Redesigning a minibinder for a DinB-like protein

A tyrosine beside a cluster of histidines is the landmark of our site, on a DinB-like domain-containing protein from Bacillales. Facing it is a minibinder of 63 residues.

Target sequence: MKLTFFENGLHGENAHVDPLEVFDGLRWEKSGELPANCPYSVWQILNHMIFWQDFYLAYLKGVVPEHPEQDEDSWPDETGPSSENEWNDAFFQFSSGLKEAENEAKKDLQEQRDAGLERTRGDLLATLMAHNSYHTGQVALIRRLIGEWPPPSW

Starting binder: MPDLPPDMTEEEYNEQLERLFKGAMASISKVEDPEEREEEAEEARSFFGSLTPRMAEVVARYR

Here is the predicted structure of the unmutated complex.
């Protein structure tokens, strides 16, 4: 089935922890905990992943996104959410965007979606998958360091 | 506008792509229908192999 490797890749089945599972069961109060010598909390990484997910989804949907002027623009200043609702909303935004990426993966992967860099749907999805894989490993490590691993659903 | 999110080097990008490719091939190997299995494998090799020069080498060497 053509969708098998994209669905599995977006969820990390044989390569890394599912990006949805890596955030599962983390108490919102702990999501802002910053281990010694760690530049970002889980909360900051989640929002950074959402930033780039939304960026690539904009291209996929035919909208040229606003580009960050500096790397720091893709990172929130706050180390943690101000409420449980804020945490849940961010996780929902991330999970909903991942479903949108799955839907885009069902379309023609060779169709150009970024004329400026001549990137296809497949190129943009591959970058999103690789970026999620990269940060999911960091989140799993941080959760171990703050004593919040494994997710309860394991 | 970077080709990649700036917090990930090209080397790190290729490392993630290789992991994702190998994961995809492992899942494809479980497809019961041999014709469908080979079609999906060809699609995955073509897709991943087109992404970067490093990935073209990885795909060509994969067994």

Every structure and effect described here comes from computational prediction, and none is measured.

That tyrosine is the target's Y134, and the histidines are H48, H131 and H135. The binder's opening loop runs past them and past target W52 and Y56. Its first helix lies along target T127, A130 and S133 and reaches the loop around N14, while its second helix covers target F5, F6 and A126. Each design is made from the best one so far, called the reference, and is compared with it. We begin with the starting binder in that role.

1. Does L4V weaken or strengthen the binder's modelled grip on the target? Prediction: it weakens it. L4, in the binder's opening loop, only grazes target Y56 and T127, and the shorter valine has no lasting contact. Farther away, binder G23 loses its backbone hydrogen bond to target N14. Valine branches close to the backbone and may alter how the loop sits. Leucine stays.

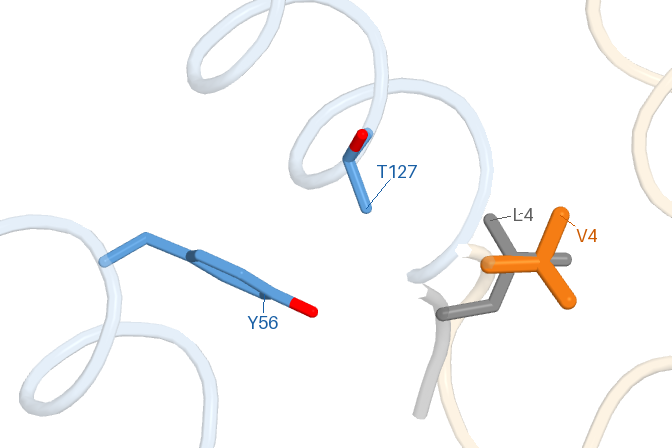
L4V near target Y56 and T127, with the old side chain in gray, the new one in orange and target residues in blue. Here and below, any dashes link polar atoms that lie close in one sampled model; the discussion ignores those that don't recur across predictions.

2. Would Q16E make the binder better? Prediction: probably not; it looks unchanged. From the first helix, Q16 rests against target A130, S133 and Y134 and hydrogen-bonds to S133. Glutamate has nearly the same shape, can also accept a hydrogen bond, and keeps all these contacts. The added charge brings no evident benefit, so the reference stands.

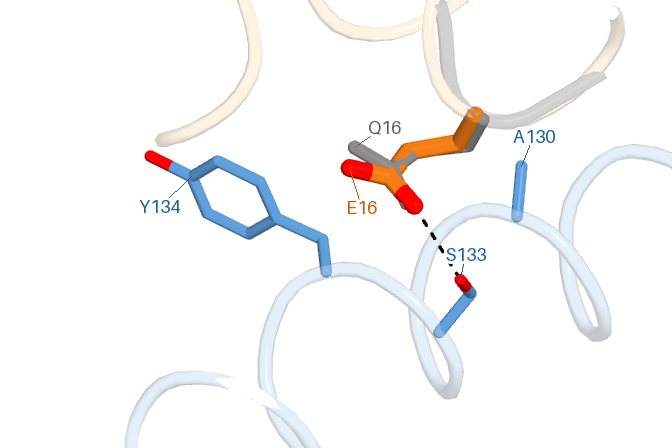
Q16E beside target A130, S133 and Y134.

3. Is predicted binding diminished in the Y13F/F47W design? Prediction: yes, diminished. Without its hydroxyl, binder residue 13 still lies against target T127 and A130 but cannot hydrogen-bond to T127. In the second helix, W47 keeps the phenylalanine's contacts with target F5, F6, G122 and A126 but loses L109. Either the missing bond or the bulkier ring could be responsible, and neither mutation is kept.

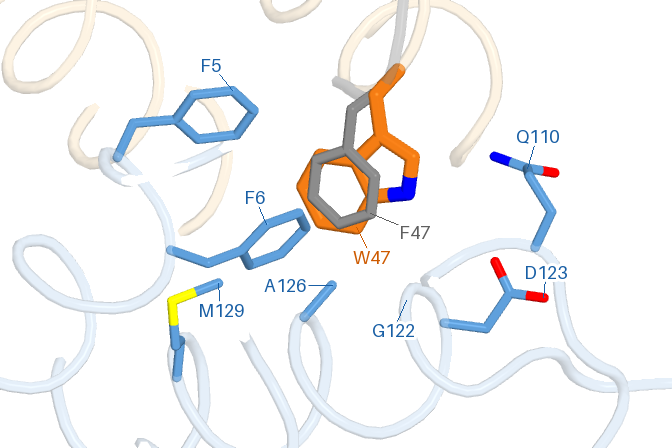
F47W among target residues including F5, F6, G122 and A126.

4. Will P5Y let the binder engage the target more strongly? Prediction: no, about as strongly. The loop proline nestles against target W52, Y56 and H131, whereas tyrosine merely brushes T127. Its neighbours adjust: binder P2 meets target L117 and P6 meets Y56, although binder D3 loses its backbone hydrogen bond to target R119. The gains may offset the losses. We keep proline.

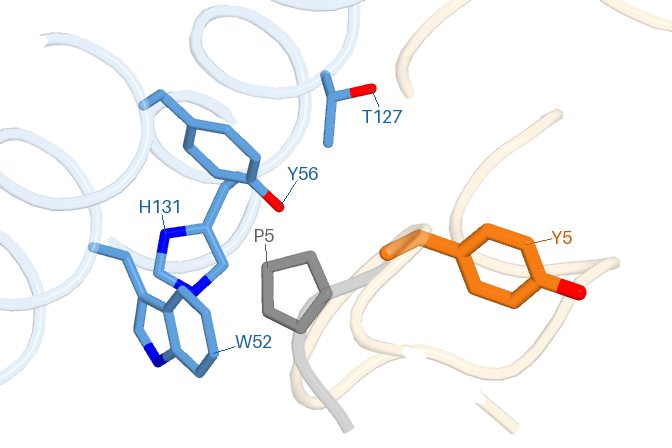
P5Y with target W52, Y56, T127 and H131.

5. Does L20D loosen or tighten the expected hold on the target? Prediction: it loosens it greatly. L20, in the first helix, fits against target G9 and M129. With aspartate, the binder cannot be placed reliably, so we have no new contacts to read. A likely cause is the cost of stripping water from a short, charged side chain where leucine used to sit. The mutation is dropped.

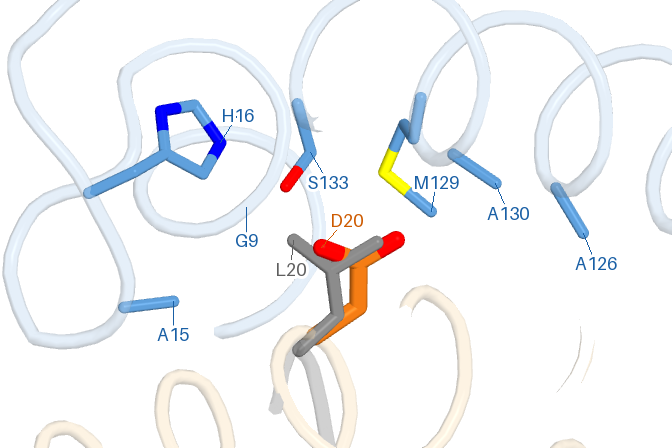
L20D laid onto the reference pose, near target G9, H16, M129 and S133.

6. Would E12K improve the binder? Prediction: probably not; it looks much the same. E12, in the first helix, both leans on target Y134 and hydrogen-bonds to it. Lysine keeps only the packing, and binder D7 loses its hydrogen bonds to target H131 and Y134. Apparently a flexible side chain of either charge serves at position 12. The reference is unchanged.

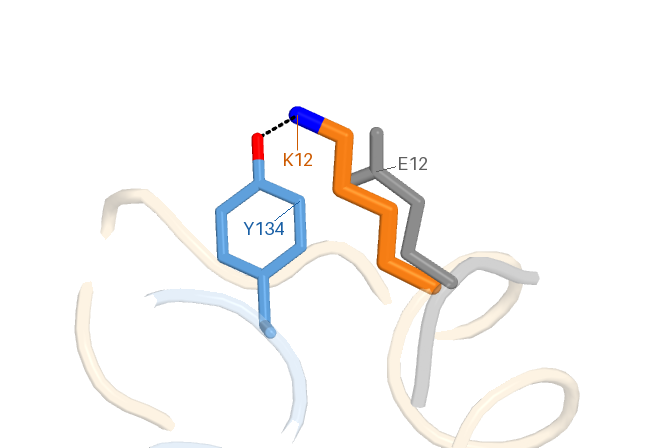
E12K next to target Y134.

7. Is computed binding diminished in the D7P design? Prediction: yes, severely. From the loop, D7 hydrogen-bonds to target H48, H131 and H135 and makes a backbone hydrogen bond with Y134. The proline design has no trustworthy pose. Proline lacks the carboxylate that suits these histidines and also constrains the backbone, and either difference could explain the loss. Aspartate stays.

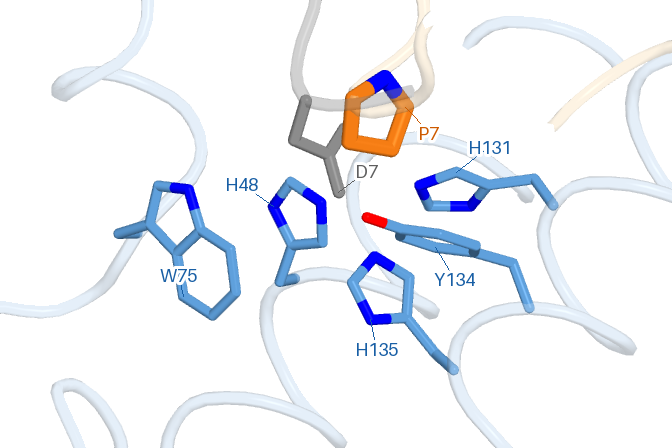
D7P laid onto the reference pose, with target H48, H131, Y134 and H135.

8. Will Y13S make the binder hold the target more firmly? Prediction: no, about as firmly. Serine gives up the tyrosine's packing and hydrogen bond with target T127 and only skims A130. Binder L17 now settles against A130, perhaps compensating, while Q16 loses its bond to target S133. The large ring seems dispensable here, but removing it gains nothing, so Y13 remains.

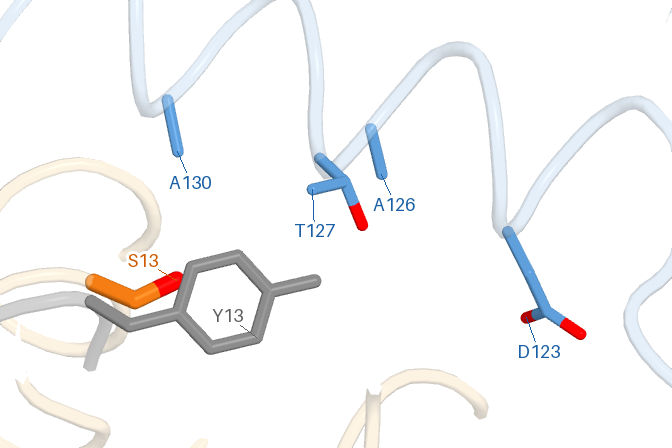
Y13S facing target D123, A126, T127 and A130.

9. Does E40K weaken or strengthen the modelled grip? Prediction: it weakens it sharply. E40, in the second helix, has only a glancing contact with target K2, and the lysine design finds no dependable placement. So slight a contact does not explain so large an effect. Repulsion between the new lysine and K2 is one possibility, since charges act without touching. We retain glutamate.

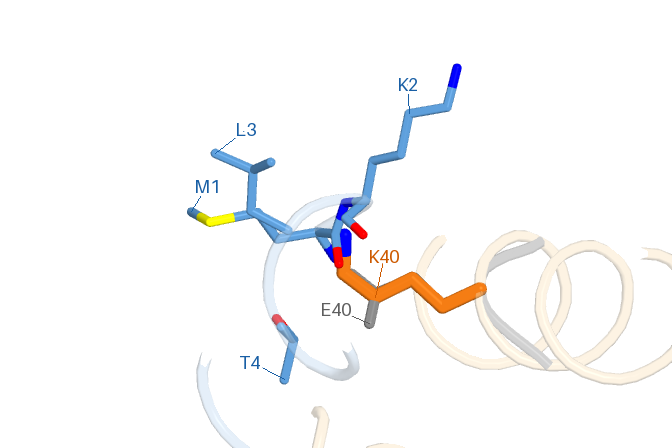
E40K laid onto the reference pose, near target M1, K2, L3 and T4.

10. Would M8F/R19E make a better binder? Prediction: probably not; it looks unchanged. In the loop, phenylalanine covers target A130, H131 and Y134 just as methionine does, one hydrophobic side chain standing in for another. In the first helix, E19 loses the arginine's hydrogen bond to the backbone of target A15. Binder D7 also loses its bonds to target H131 and Y134. The pair is tolerated but not adopted.

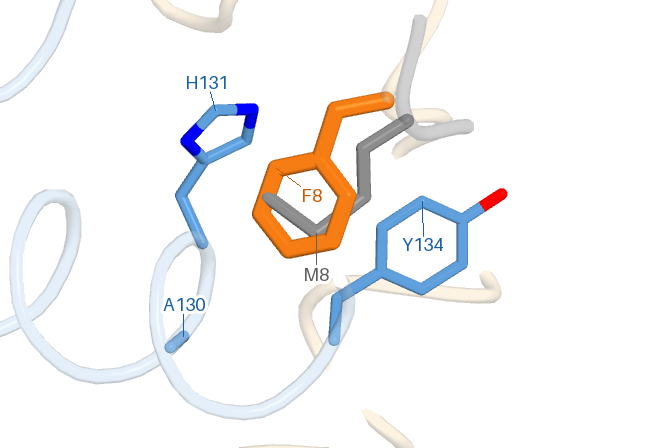
M8F against target A130, H131 and Y134.

11. Is predicted binding diminished in the M1R/Q16N design? Prediction: no; it is enhanced. Neither methionine nor arginine at the binder's first position holds a stable contact. The shorter N16 stays against target A130 and Y134 but lets go of S133. Binder D7 gains packing with target H48, while binder D3 and R19 lose their hydrogen bonds to target R119 and A15. These contacts do not readily explain the gain, and we cannot credit either mutation alone. Both enter the new reference.

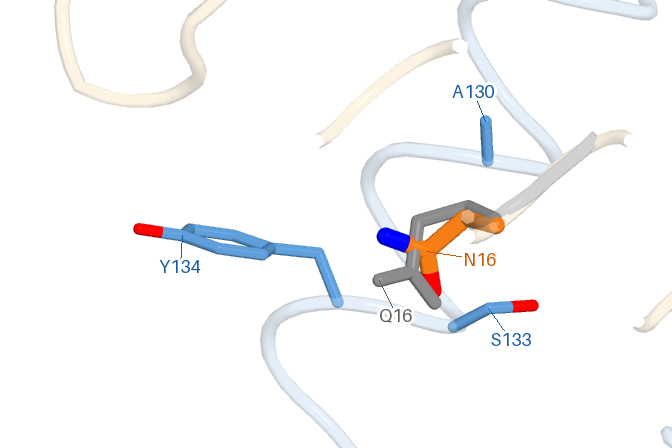
Q16N beside target A130, S133 and Y134.

12. Will D7F let the binder engage the target more strongly? Prediction: no, far less strongly. Phenylalanine preserves the backbone hydrogen bond with target Y134 and finds W75, but it cannot make the aspartate's bonds to H48, H131 and H135. Because the backbone bond survives, the result suggests that the carboxylate is what matters, and that aromatic packing is a poor substitute. D7 stays.

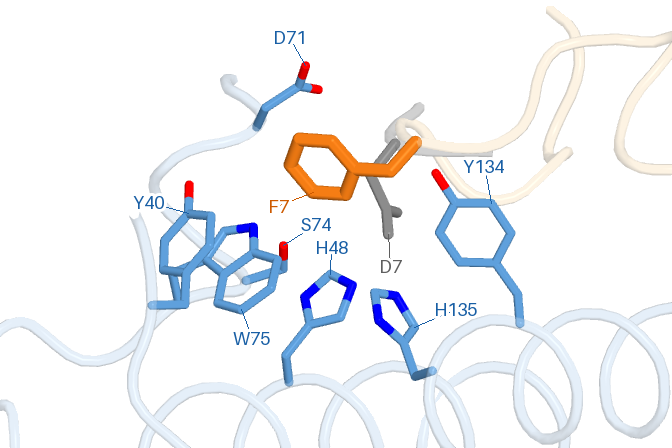
D7F among target residues including H48, W75, Y134 and H135.

13. Does L4I/D7Y loosen or tighten the expected hold? Prediction: it loosens it greatly. Both mutations lie in the loop, where L4 lightly touches target Y56 and T127 and D7 engages the histidines. No reliable arrangement of the complex emerges. Losing the carboxylate is the natural suspect, given the other mutations at position 7, though isoleucine may contribute. Neither is carried forward.

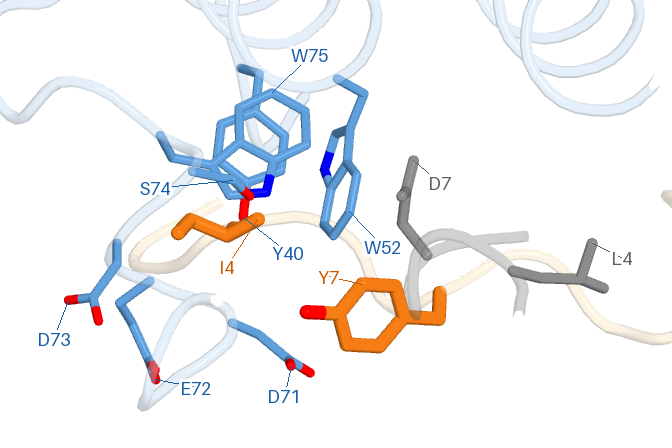
L4I/D7Y laid onto the reference pose, near target Y40, W52, D71 and W75.

14. Would E12W make the binder better? Prediction: probably not; it looks much worse. Tryptophan still lies against target Y134 but loses the hydrogen bond. Packing also disappears elsewhere, between binder D7 and target H48, binder A24 and target F5, and binder E40 and target M1. Since lysine loses the same hydrogen bond without penalty, the rigid bulk of the ring is the likelier problem. We keep E12.

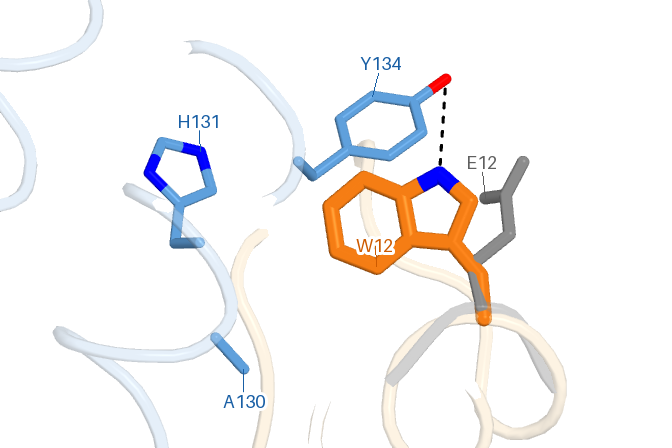
E12W with target A130, H131 and Y134.

15. Is computed binding diminished in the P5N design? Prediction: yes, diminished. Asparagine abandons the proline's seat on target W52, Y56 and H131 and finds no steady partner. The loop rearranges, moving binder D3 from target L117 to W52 and bringing binder R1 close to the like charge of target R119. Tyrosine leaves that seat at no cost in the earlier reference, so the way the loop resettles may be what counts. Proline remains.

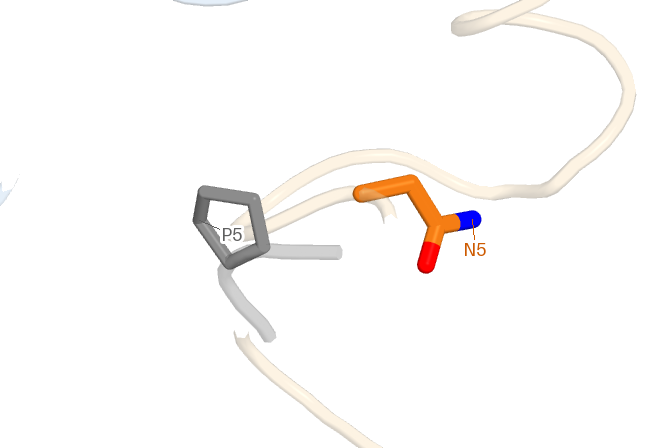
P5N with the old binder laid onto the new pose and no target residue close enough to be drawn.

16. Will E12F/E40F make the binder hold on more firmly? Prediction: no, far less firmly. F12 touches target Y134 without a hydrogen bond, and F40 loses the glutamate's contact with target M1. Binder M8 and F47 also part from target Y134 and L109, respectively. The result echoes both E12W and E40K, but we cannot divide the blame between the two positions. Both glutamates stay.

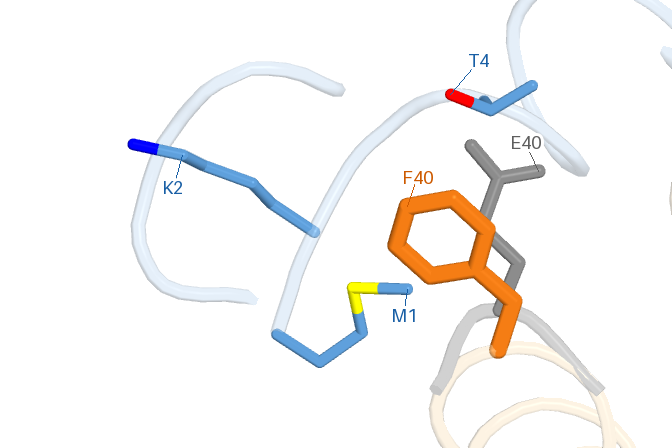
E40F near target M1, K2 and T4.

17. Does Y13D weaken or strengthen the modelled grip? Prediction: it weakens it sharply. In this reference, Y13 lies across target T127 and A130, while aspartate scarcely reaches A130. Serine is also small, yet is tolerated in the earlier reference, so charge is the more plausible cause. A carboxylate may be poorly solvated here, or repelled by target D123. The mutation is discarded.

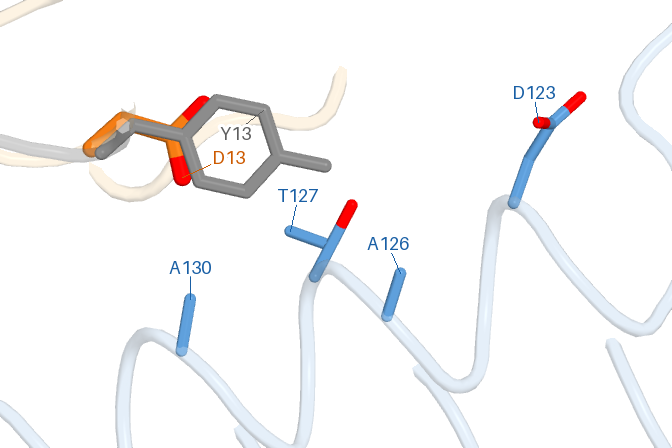
Y13D facing target D123, A126, T127 and A130.

18. Would L20H improve the binder? Prediction: probably, yes. Histidine keeps the leucine's contact with target M129, trades G9 for A15 and H16, and adds hydrogen bonds to target H16 and S133. Some packing is lost elsewhere, including binder A26 with target N14 and binder A44 with target F5. Unlike aspartate, histidine can fill the space and satisfy polar partners while staying neutral, which may explain their opposite outcomes. L20H joins the reference.

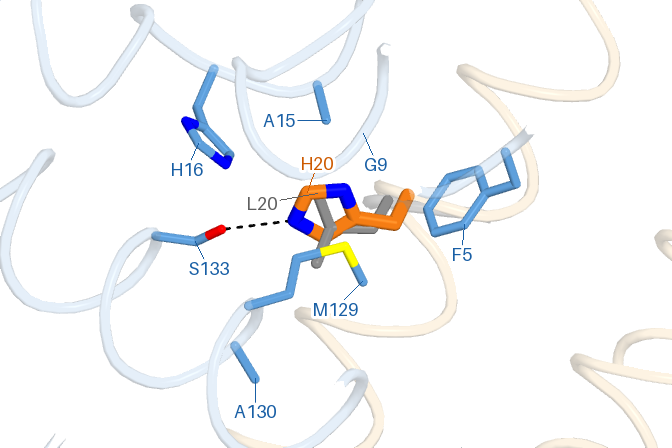
L20H among target residues including A15, H16, M129 and S133.

19. Is predicted binding diminished in the E43V design? Prediction: no, it is essentially unchanged. In the second helix, E43 makes only faint contact with target K2 and L3. Valine instead meets target F5, and binder A44 regains its contact with that ring. A small hydrophobic side chain suits such a neighbour, but the extra packing brings no clear advantage, and the mutation is not kept.

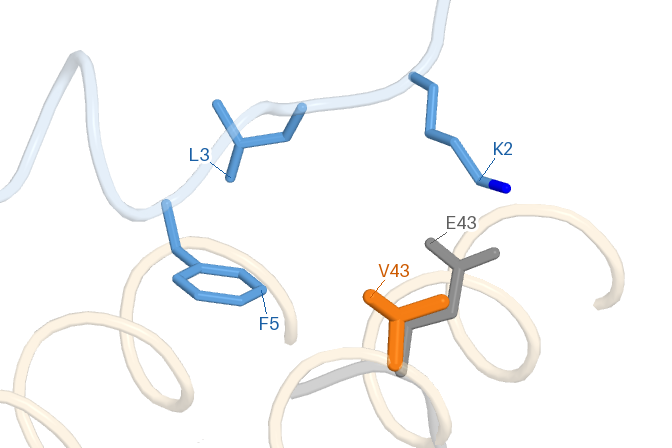
E43V near target K2, L3 and F5.

The best design overall is M1R/Q16N/L20H. It is predicted to be far better than the starting binder, and its interface is modelled with confidence.

Final binder: RPDLPPDMTEEEYNENLERHFKGAMASISKVEDPEEREEEAEEARSFFGSLTPRMAEVVARYR

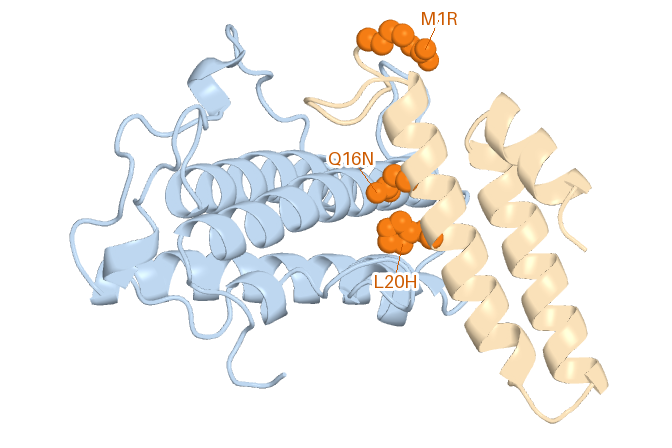
The whole final complex, with the target in pale blue, the binder in pale orange and the side chains of M1R/Q16N/L20H as orange spheres.

So what does this target want from a binder? The predictions favor aspartate at binder position 7, bonded to target H48, H131 and H135, and histidine at position 20, resting on target M129 and bonded to H16 and S133. They also favor R1 and N16, tested only as a pair. Hydrophobic packing surrounds these polar contacts in the final model: binder P5 and P6 cover the patch around target W52 and H131, binder M8 meets target A130 and Y134, and binder F47, F48 and L51 lie against target F6, F5 and A126, respectively.

The predictions also favor keeping leucine at binder position 4, glutamate at 40 and a flexible, charged side chain at 12, while leaving some freedom at 8, 19 and 43. They argue against replacing D7, against aspartate at 13 or 20, and against valine at 4, asparagine at 5, tryptophan at 12 or lysine at 40.